Fitting a nanobody to a bacterial antibiotic biosynthesis monooxygenase

A protein surface rich in alanine, glycine and proline gives a binder little to hold. There are few charges to pair with and few long side chains to wrap around, leaving mostly shallow nonpolar patches and exposed backbone. That was the problem posed by this site on a bacterial antibiotic biosynthesis monooxygenase, and the binder was a 113-residue nanobody. All structures and outcomes here are model predictions, untested by experiment.

The target: MPAPALAPLPEPPYVAVVFTSLRAAVDPEGYAAAAAAMDGLAAGQPGYLAHEGVRDPATGLGITVSYWRTEADARAWKAVADHRGAQRLGSERWYADYRVVVAEVTRAYRSGPRPPSEPDPGSEPST

The starting nanobody: EVQLVESGGGVVQPGGSLRLSCVASRIDVEYESMAWYRQTPGNQRDWLATITDEGVKVYADSVKGRFTVSRDNAKNTVYLQMNSLRPEDTALYYCRDLRLGYWGQGTLVTVSS

Predicted complex (target, then binder):
């Protein structure tokens, strides 16, 4: 797999929604399709900034963080997702367990600009 | 920096076809989930189609059966094949890497008689 890149984020404040889940071993193709559609819908919503996540194939543990301009934007997305029924069906089919945490981001840091093909020798985060 | 450049838009008659291209730099589209959107003036960008890093293809109901998303890993390009075009498909079309959130400047599709 190629090395992932990190999406840029604006200066705080903004909202992070952390979805932590344990996959059930049921209908992986159906899950993949449902997740892909939901990811596409989320990325088109007002206030969407970015998302990132990983899922450990050995344990089924997944952590996804989505970033939203405001909590109202994140709540509006939740209403869209609930209307589509994906979360309700997903919680019964896709996941053995899951948790959602909504947090306001007050500070954020990133390493310095990535040079082409050479390692960065320890840049400090900017504010 | 990651750059996405859409092309292939133009003017076409109703019922016609167009193939849009999205060329990526500094990422490999083979290992990304990539999506297409469209936007008309005064409206939000509407999601149309996604091709995942595992090759799963999904479509919005409004375009299912008419549009097909695909990619060519050797050219680092994602395509949107649009068939049976209608006047309501007139919009600015964008591709996006769902993980990174970058947008290109879009390519205009006009469907008119």
């Amino acid at each position: 797999m190629p090395a992932p890149a990190l999406a840029p984020l604006p200066e705080p404040p903004y909202v992070a929604v952390v979805f932590t889940s344990l996959r059930a071993a049921v209908d992986p193709e159906g899950y993949a399709a449902a997740a892909a559609a939901m990811d596409g819908l989320a990325a088109g919503q007002p206030g969407y900034l970015a998302h990132e996540g990983v899922r450990d194939p050995a344990t089924g543990l997944g952590i996804t963080v989505s970033y939203w301009r405001t909590e109202a934007d994140a709540r509006a997305w939740k209403a869209v997702a609930d209307h589509r029924g994906a979360q309700r069906l997903g919680s019964e089919r896709w996941y053995a367990d899951y948790r959602v945490v909504v947090a306001e981001v007050t500070r954020a840091y990133r390493s310095g600009p990535r040079p082409p093909s050479e390692p960065d020798p320890g840049s400090e985060p900017s504010t | 920096e990651v750059q996405l450049v859409e092309s292939g838009g133009g003017v076409v008659q109703p019922g016609g076809s167009l193939r849009l291209s999205c060329v990526a730099s500094r990422i490999d589209v083979e290992y990304e989930s990539m999506a297409w959107y469209r936007q008309t003036p005064g409206n939000q960008r509407d999601w149309l189609a996604t091709i995942t890093d595992e090759g799963v293809k999904v479509y919005a109901d409004s375009v299912k059966g008419r549009f097909t998303v695909s990619r060519d890993n050797a050219k680092n390009t994602v395509y949107l094949q649009m068939n049976s075009l209608r006047p309501e498909d007139t919009a600015l079309y964008y591709c996006r890497d769902l993980r990174l959130g970058y947008w290109g400047q879009g390519t205009l599709v006009t469907v008119s008689s």

Residues are numbered sequentially along each chain, not by an antibody scheme. At the start, nanobody framework residues Y37 and W47, with V58 in CDR2, lay against a target helix running from A32 to G44. CDR3 reached the strand beyond that helix and the target's N-terminal tail, whose tip met CDR1. Every substitution was in the nanobody, and each mutant was built on and compared with the best design so far.

The first mutant, V58Q, likely disfavored complex formation, and strongly. V58 had rested against A33, A36 and A37 on the target helix, and with glutamine the model could no longer place the nanobody reliably. A row of alanine methyl groups suits a compact, nonpolar neighbor, and probably offered little to a longer side chain ending in an amide. Valine stayed.

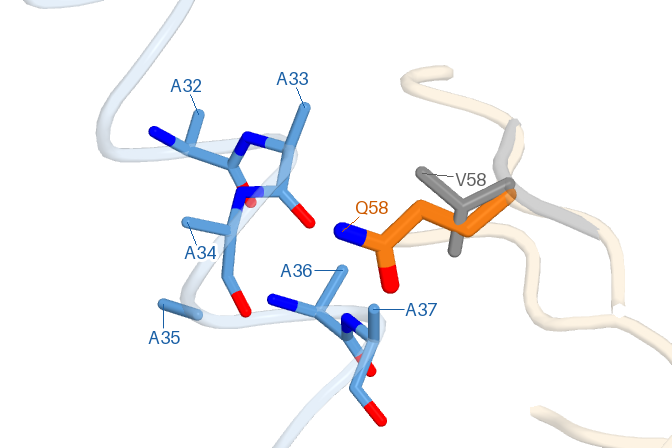
V58Q laid onto the earlier pose beside target A33, A36 and A37, with the old side chain gray, the new one orange and target residues blue. These views use one predicted model apiece and draw its polar contacts as dashes; the description keeps to bonds found in a majority of the models.

My read on T50G/R99V was a probable large loss in affinity. T50 in CDR2 had only grazed target A36 and G40, while R99 in CDR3 had lain against target P4 and hydrogen-bonded to the backbone of A5. The mutant had no dependable binding position. This pair alone could not show which substitution was responsible, and neither was kept.

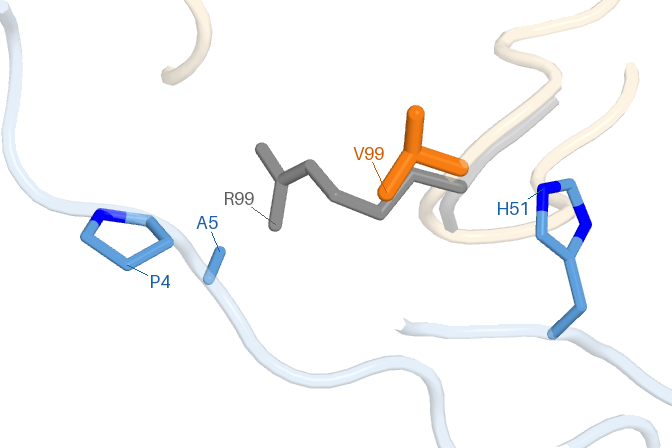
R99V laid onto the earlier pose, with target P4, A5 and H51.

Given R96W, the model expected diminished binding. R96 in CDR3 had donated a hydrogen bond to the backbone of target A43 and leaned on Y48, and the mutant's placement was uncertain. Tryptophan might seem a good neighbor for tyrosine, but its rigid rings probably could not reproduce arginine's flexible reach to the backbone. Arginine remained.

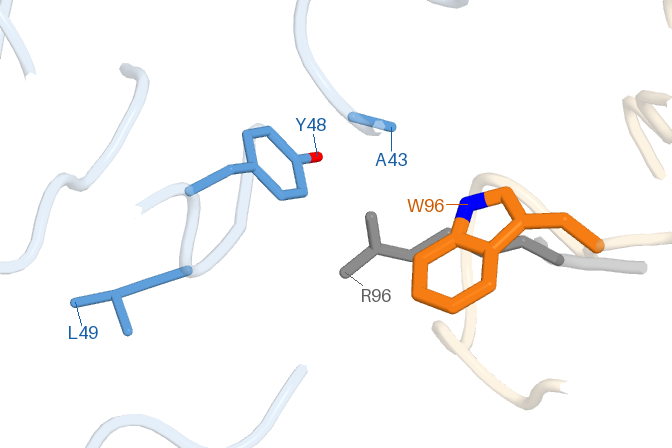
R96W with target A43, Y48 and L49.

R99V on its own likely disfavored complex formation by a wide margin. Again no convincing arrangement emerged, so this substitution was enough to cause a large predicted loss without T50G. Valine is short and has no side-chain hydrogen-bond donor, which suggests that arginine's reach to target P4 and A5 had helped secure the tail. The starting design was still the best so far.

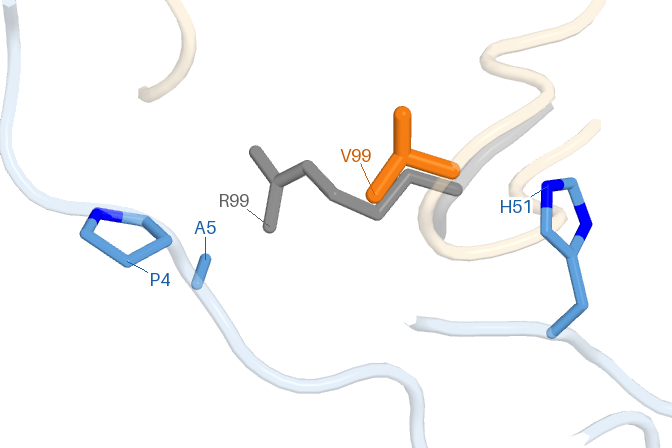
R99V as a single substitution, laid onto the earlier pose near target P4, A5 and H51.

For L98I, my read was a probable gain in affinity. L98 in CDR3 had only brushed target G40, A43, Y48 and H51. Isoleucine settled against D39, A43 and H51, and its backbone hydrogen-bonded to Y48. Its nanobody neighbors gained too: R99 formed a backbone-to-backbone hydrogen bond with target H51, and L100 met target A7. Isoleucine branches closer to the main chain than leucine and favors an extended conformation, which may have aligned CDR3 with the target strand. This became the best design so far.

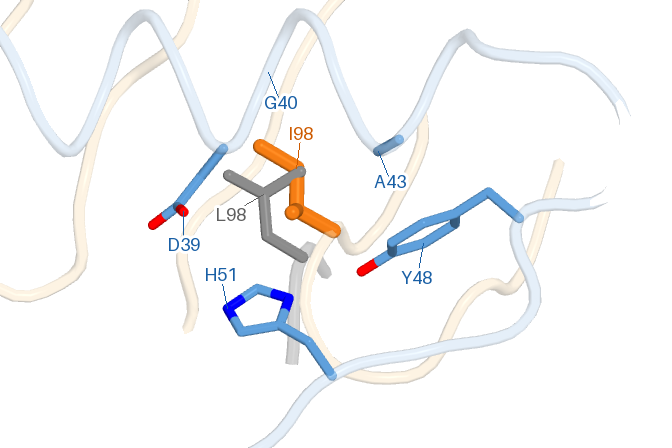
L98I among target D39, G40, A43, Y48 and H51.

With T52S/Y102F, the model expected improved binding. Serine in CDR2 skimmed target A36 just as threonine had, and phenylalanine in CDR3 lay against target P8 just as tyrosine had. The new contact was elsewhere, between nanobody V56 and target A33. Removing a methyl group at position 52 may have let CDR2 sit closer, but the two substitutions came together and neither could be given the credit. Both were carried forward.

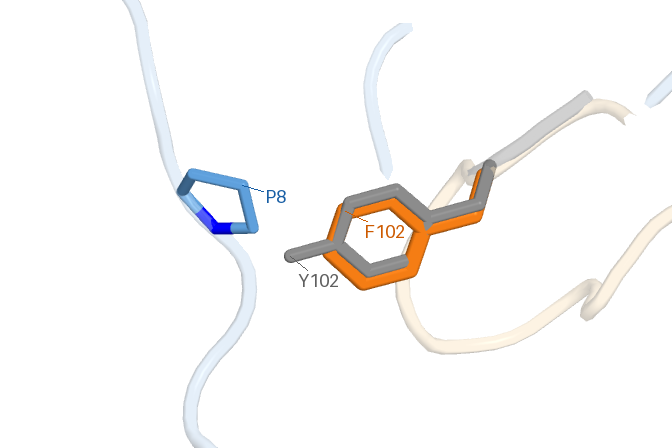
Y102F beside target P8.

D28E likely left complex formation unaffected. D28 in CDR1 had rested against target P2, and glutamate touched it more lightly. The charge was the same, and the looser contact at the tip of the tail apparently cost little. Aspartate was retained.

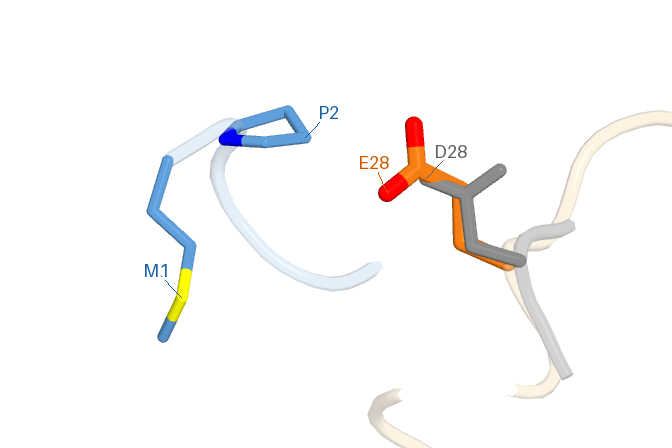
D28E near target M1 and P2.

I read I27V as probably making no real difference to affinity. Neither isoleucine nor valine at this CDR1 position made lasting contact with the target, so shortening the side chain had no obvious way to matter. It was not adopted.

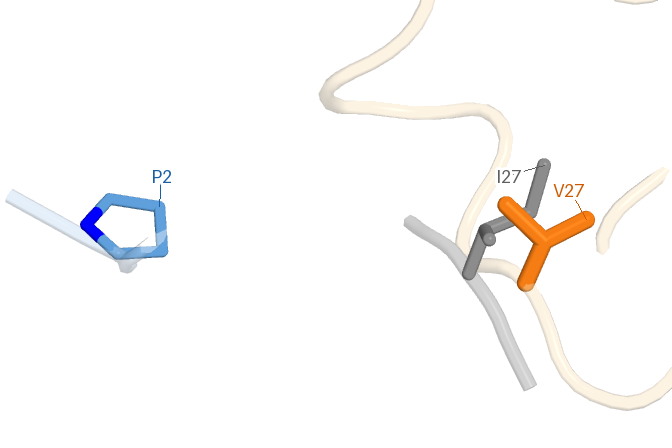
I27V with target P2.

Given D28W, the model expected unaltered binding. Tryptophan lay against target P2, as aspartate had. Aromatic rings often pair well with proline, but the tip of the tail may have been too exposed or mobile to reward the extra surface. The best design so far did not change.

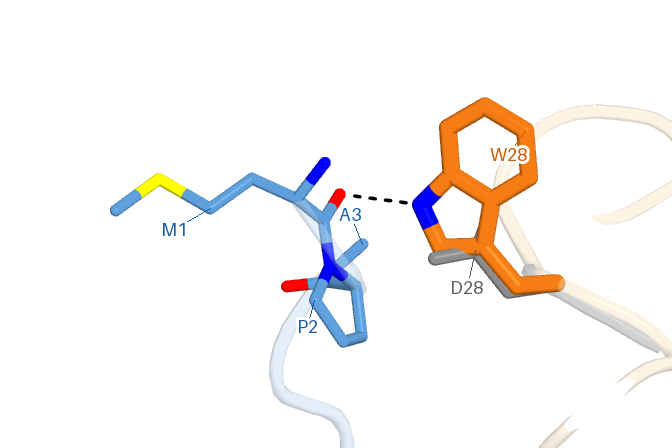
D28W beside target M1, P2 and A3.

V58K/R96T likely weighed heavily against complex formation. Lysine brought a charge to the position facing target A33, A36 and A37, and threonine was probably too short to reach A43 and Y48 as arginine had. The model found no trustworthy placement. Both positions had already proved sensitive, though the loss could not be divided between them, and the pair was dropped.

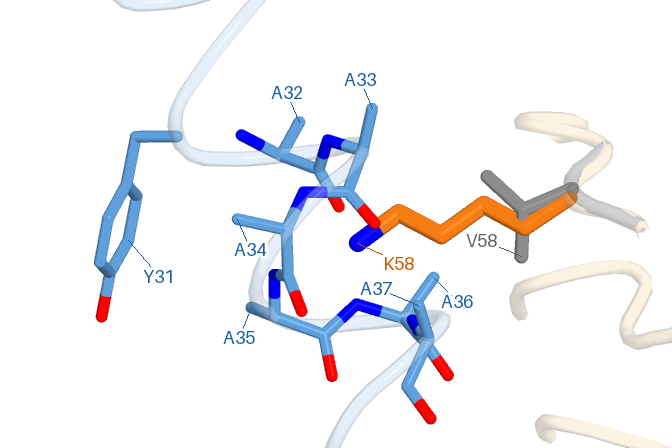
V58K laid onto the earlier pose along the target helix, including A33, A36 and A37.

My read on D28S/F102Y was probably no real change in affinity. Serine kept the contact with target P2, and tyrosine kept the one with target P8. Either aromatic ring seemed to serve at position 102. That hinted that T52S had mattered more in the earlier pair, although D28S kept this from being a clean test. Neither substitution was kept.

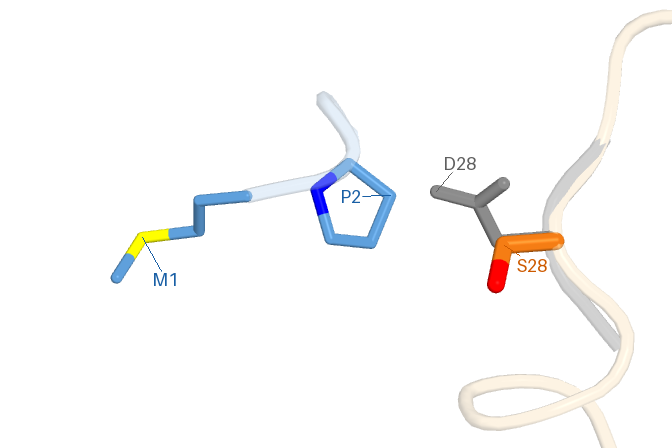
D28S near target M1 and P2.

With S52T/I98L, the model expected greatly diminished binding. Both positions had returned to their starting residues. Threonine grazed target A36 as serine had, but leucine lay against D39 and G40, losing isoleucine's close fit with A43 and its backbone hydrogen bond to Y48. Nanobody R96 picked up packing against A43, evidently too little to compensate. The loss fitted the earlier benefit of L98I, though position 52 may have contributed. S52 and I98 stayed.

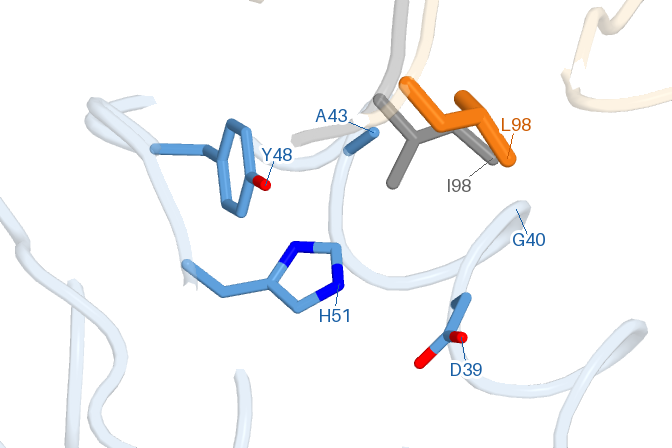
I98L among target D39, G40, A43, Y48 and H51.

G101P likely favored complex formation. Glycine in CDR3 had scarcely reached target L49, whereas proline nestled against both L49 and P8, bridging strand and tail. Nanobody R96 gained a hydrogen bond to the backbone of L49, and I98 both pressed against target H51 and hydrogen-bonded to it through its own backbone. Proline adds nonpolar surface and restricts the main chain, so it may have filled a gap while holding the loop in a suitable shape. This became the best design so far.

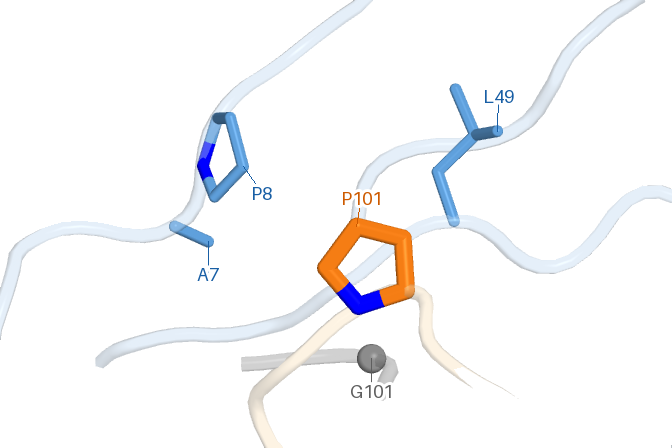
G101P with target A7, P8 and L49.

Y31G, by my read, probably made no real difference to affinity. The nanobody's Y31 in CDR1 had lain against target P2, and glycine had no persistent contact. Losing a whole aromatic ring at so little predicted cost suggested that this contact carried little weight. Tyrosine stayed in place.

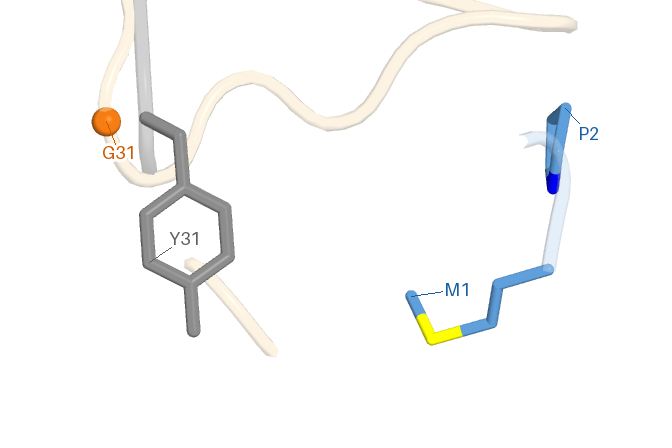
Y31G near target M1 and P2.

Given Y31N, the model also expected unaltered binding. Asparagine only brushed target P2, where tyrosine had fitted more closely. Like glycine, this small polar residue suggested that the position did not need a ring. It was not carried forward.

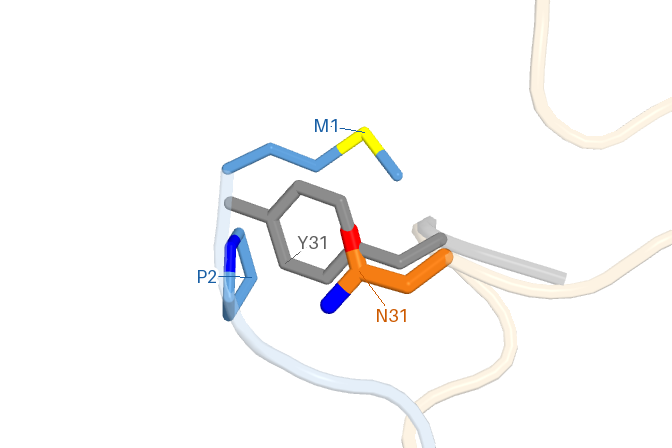
Y31N near target M1 and P2.

S52P likely disfavored complex formation. Serine's faint contact with target A36 disappeared, and nanobody V56 lost its packing against target A32. Proline lacks the hydroxyl and backbone NH that serine and threonine share, and its ring may have bent CDR2 away from the helix. Serine was retained.

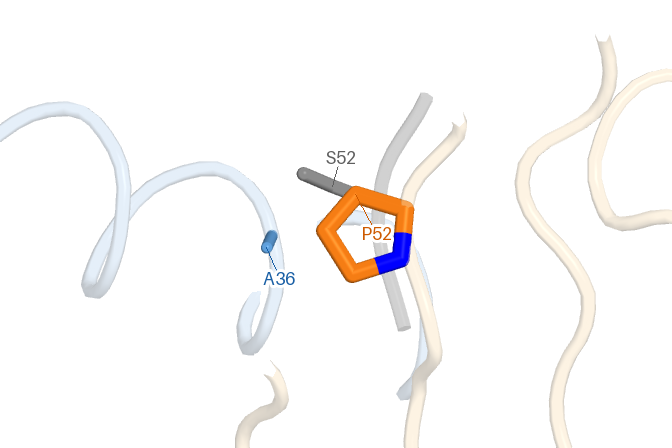
S52P beside target A36.

My read on D28Y was probably no real difference in affinity. Aspartate touched target P2 only lightly in the best design so far, and tyrosine made fuller contact without a predicted benefit. Acidic, small polar and aromatic residues had all fared alike here, and the substitution was not kept.

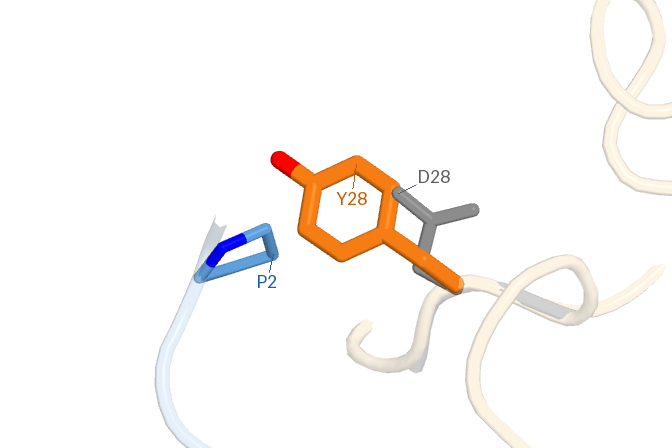
D28Y beside target P2.

The best design overall carried T52S/L98I/G101P/Y102F. Its predicted binding was far better than that of the starting nanobody, and its interface was modelled with confidence.

The final nanobody: EVQLVESGGGVVQPGGSLRLSCVASRIDVEYESMAWYRQTPGNQRDWLATISDEGVKVYADSVKGRFTVSRDNAKNTVYLQMNSLRPEDTALYYCRDIRLPFWGQGTLVTVSS

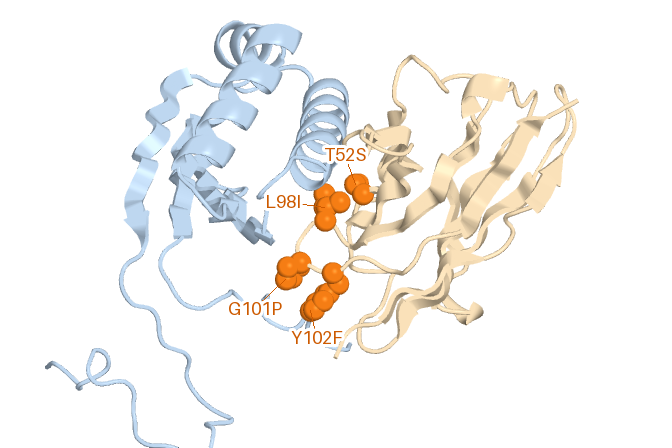
The final complex, with the target pale blue, the nanobody pale orange and side chains that differ from the start as orange spheres.

Along the target helix, the predictions favored compact nonpolar side chains against the alanines, with nanobody V58 over A33, A36 and A37, and V56 over A32 and A33. Serine at position 52 suited this arrangement. Framework residues Y37 and W47 covered the helix around target G40, and nanobody Q44 met target P46, though none of these was varied.

At the target's strand and tail, the predictions favored a CDR3 that combined close packing with hydrogen bonds involving backbone. That meant arginine at 96 to reach the backbone of target A43 and L49, isoleucine at 98 against D39, A43 and H51, and arginine at 99 to reach the backbone of A5. It also meant proline at 101 between target P8 and L49, with either phenylalanine or tyrosine at 102 against P8.

The changes to avoid, according to the predictions, were long polar or charged side chains at nanobody position 58, replacement of the arginines at 96 and 99, a return to leucine at 98, and proline at 52. CDR1 positions 27, 28 and 31 tolerated everything tried but offered no predicted gain.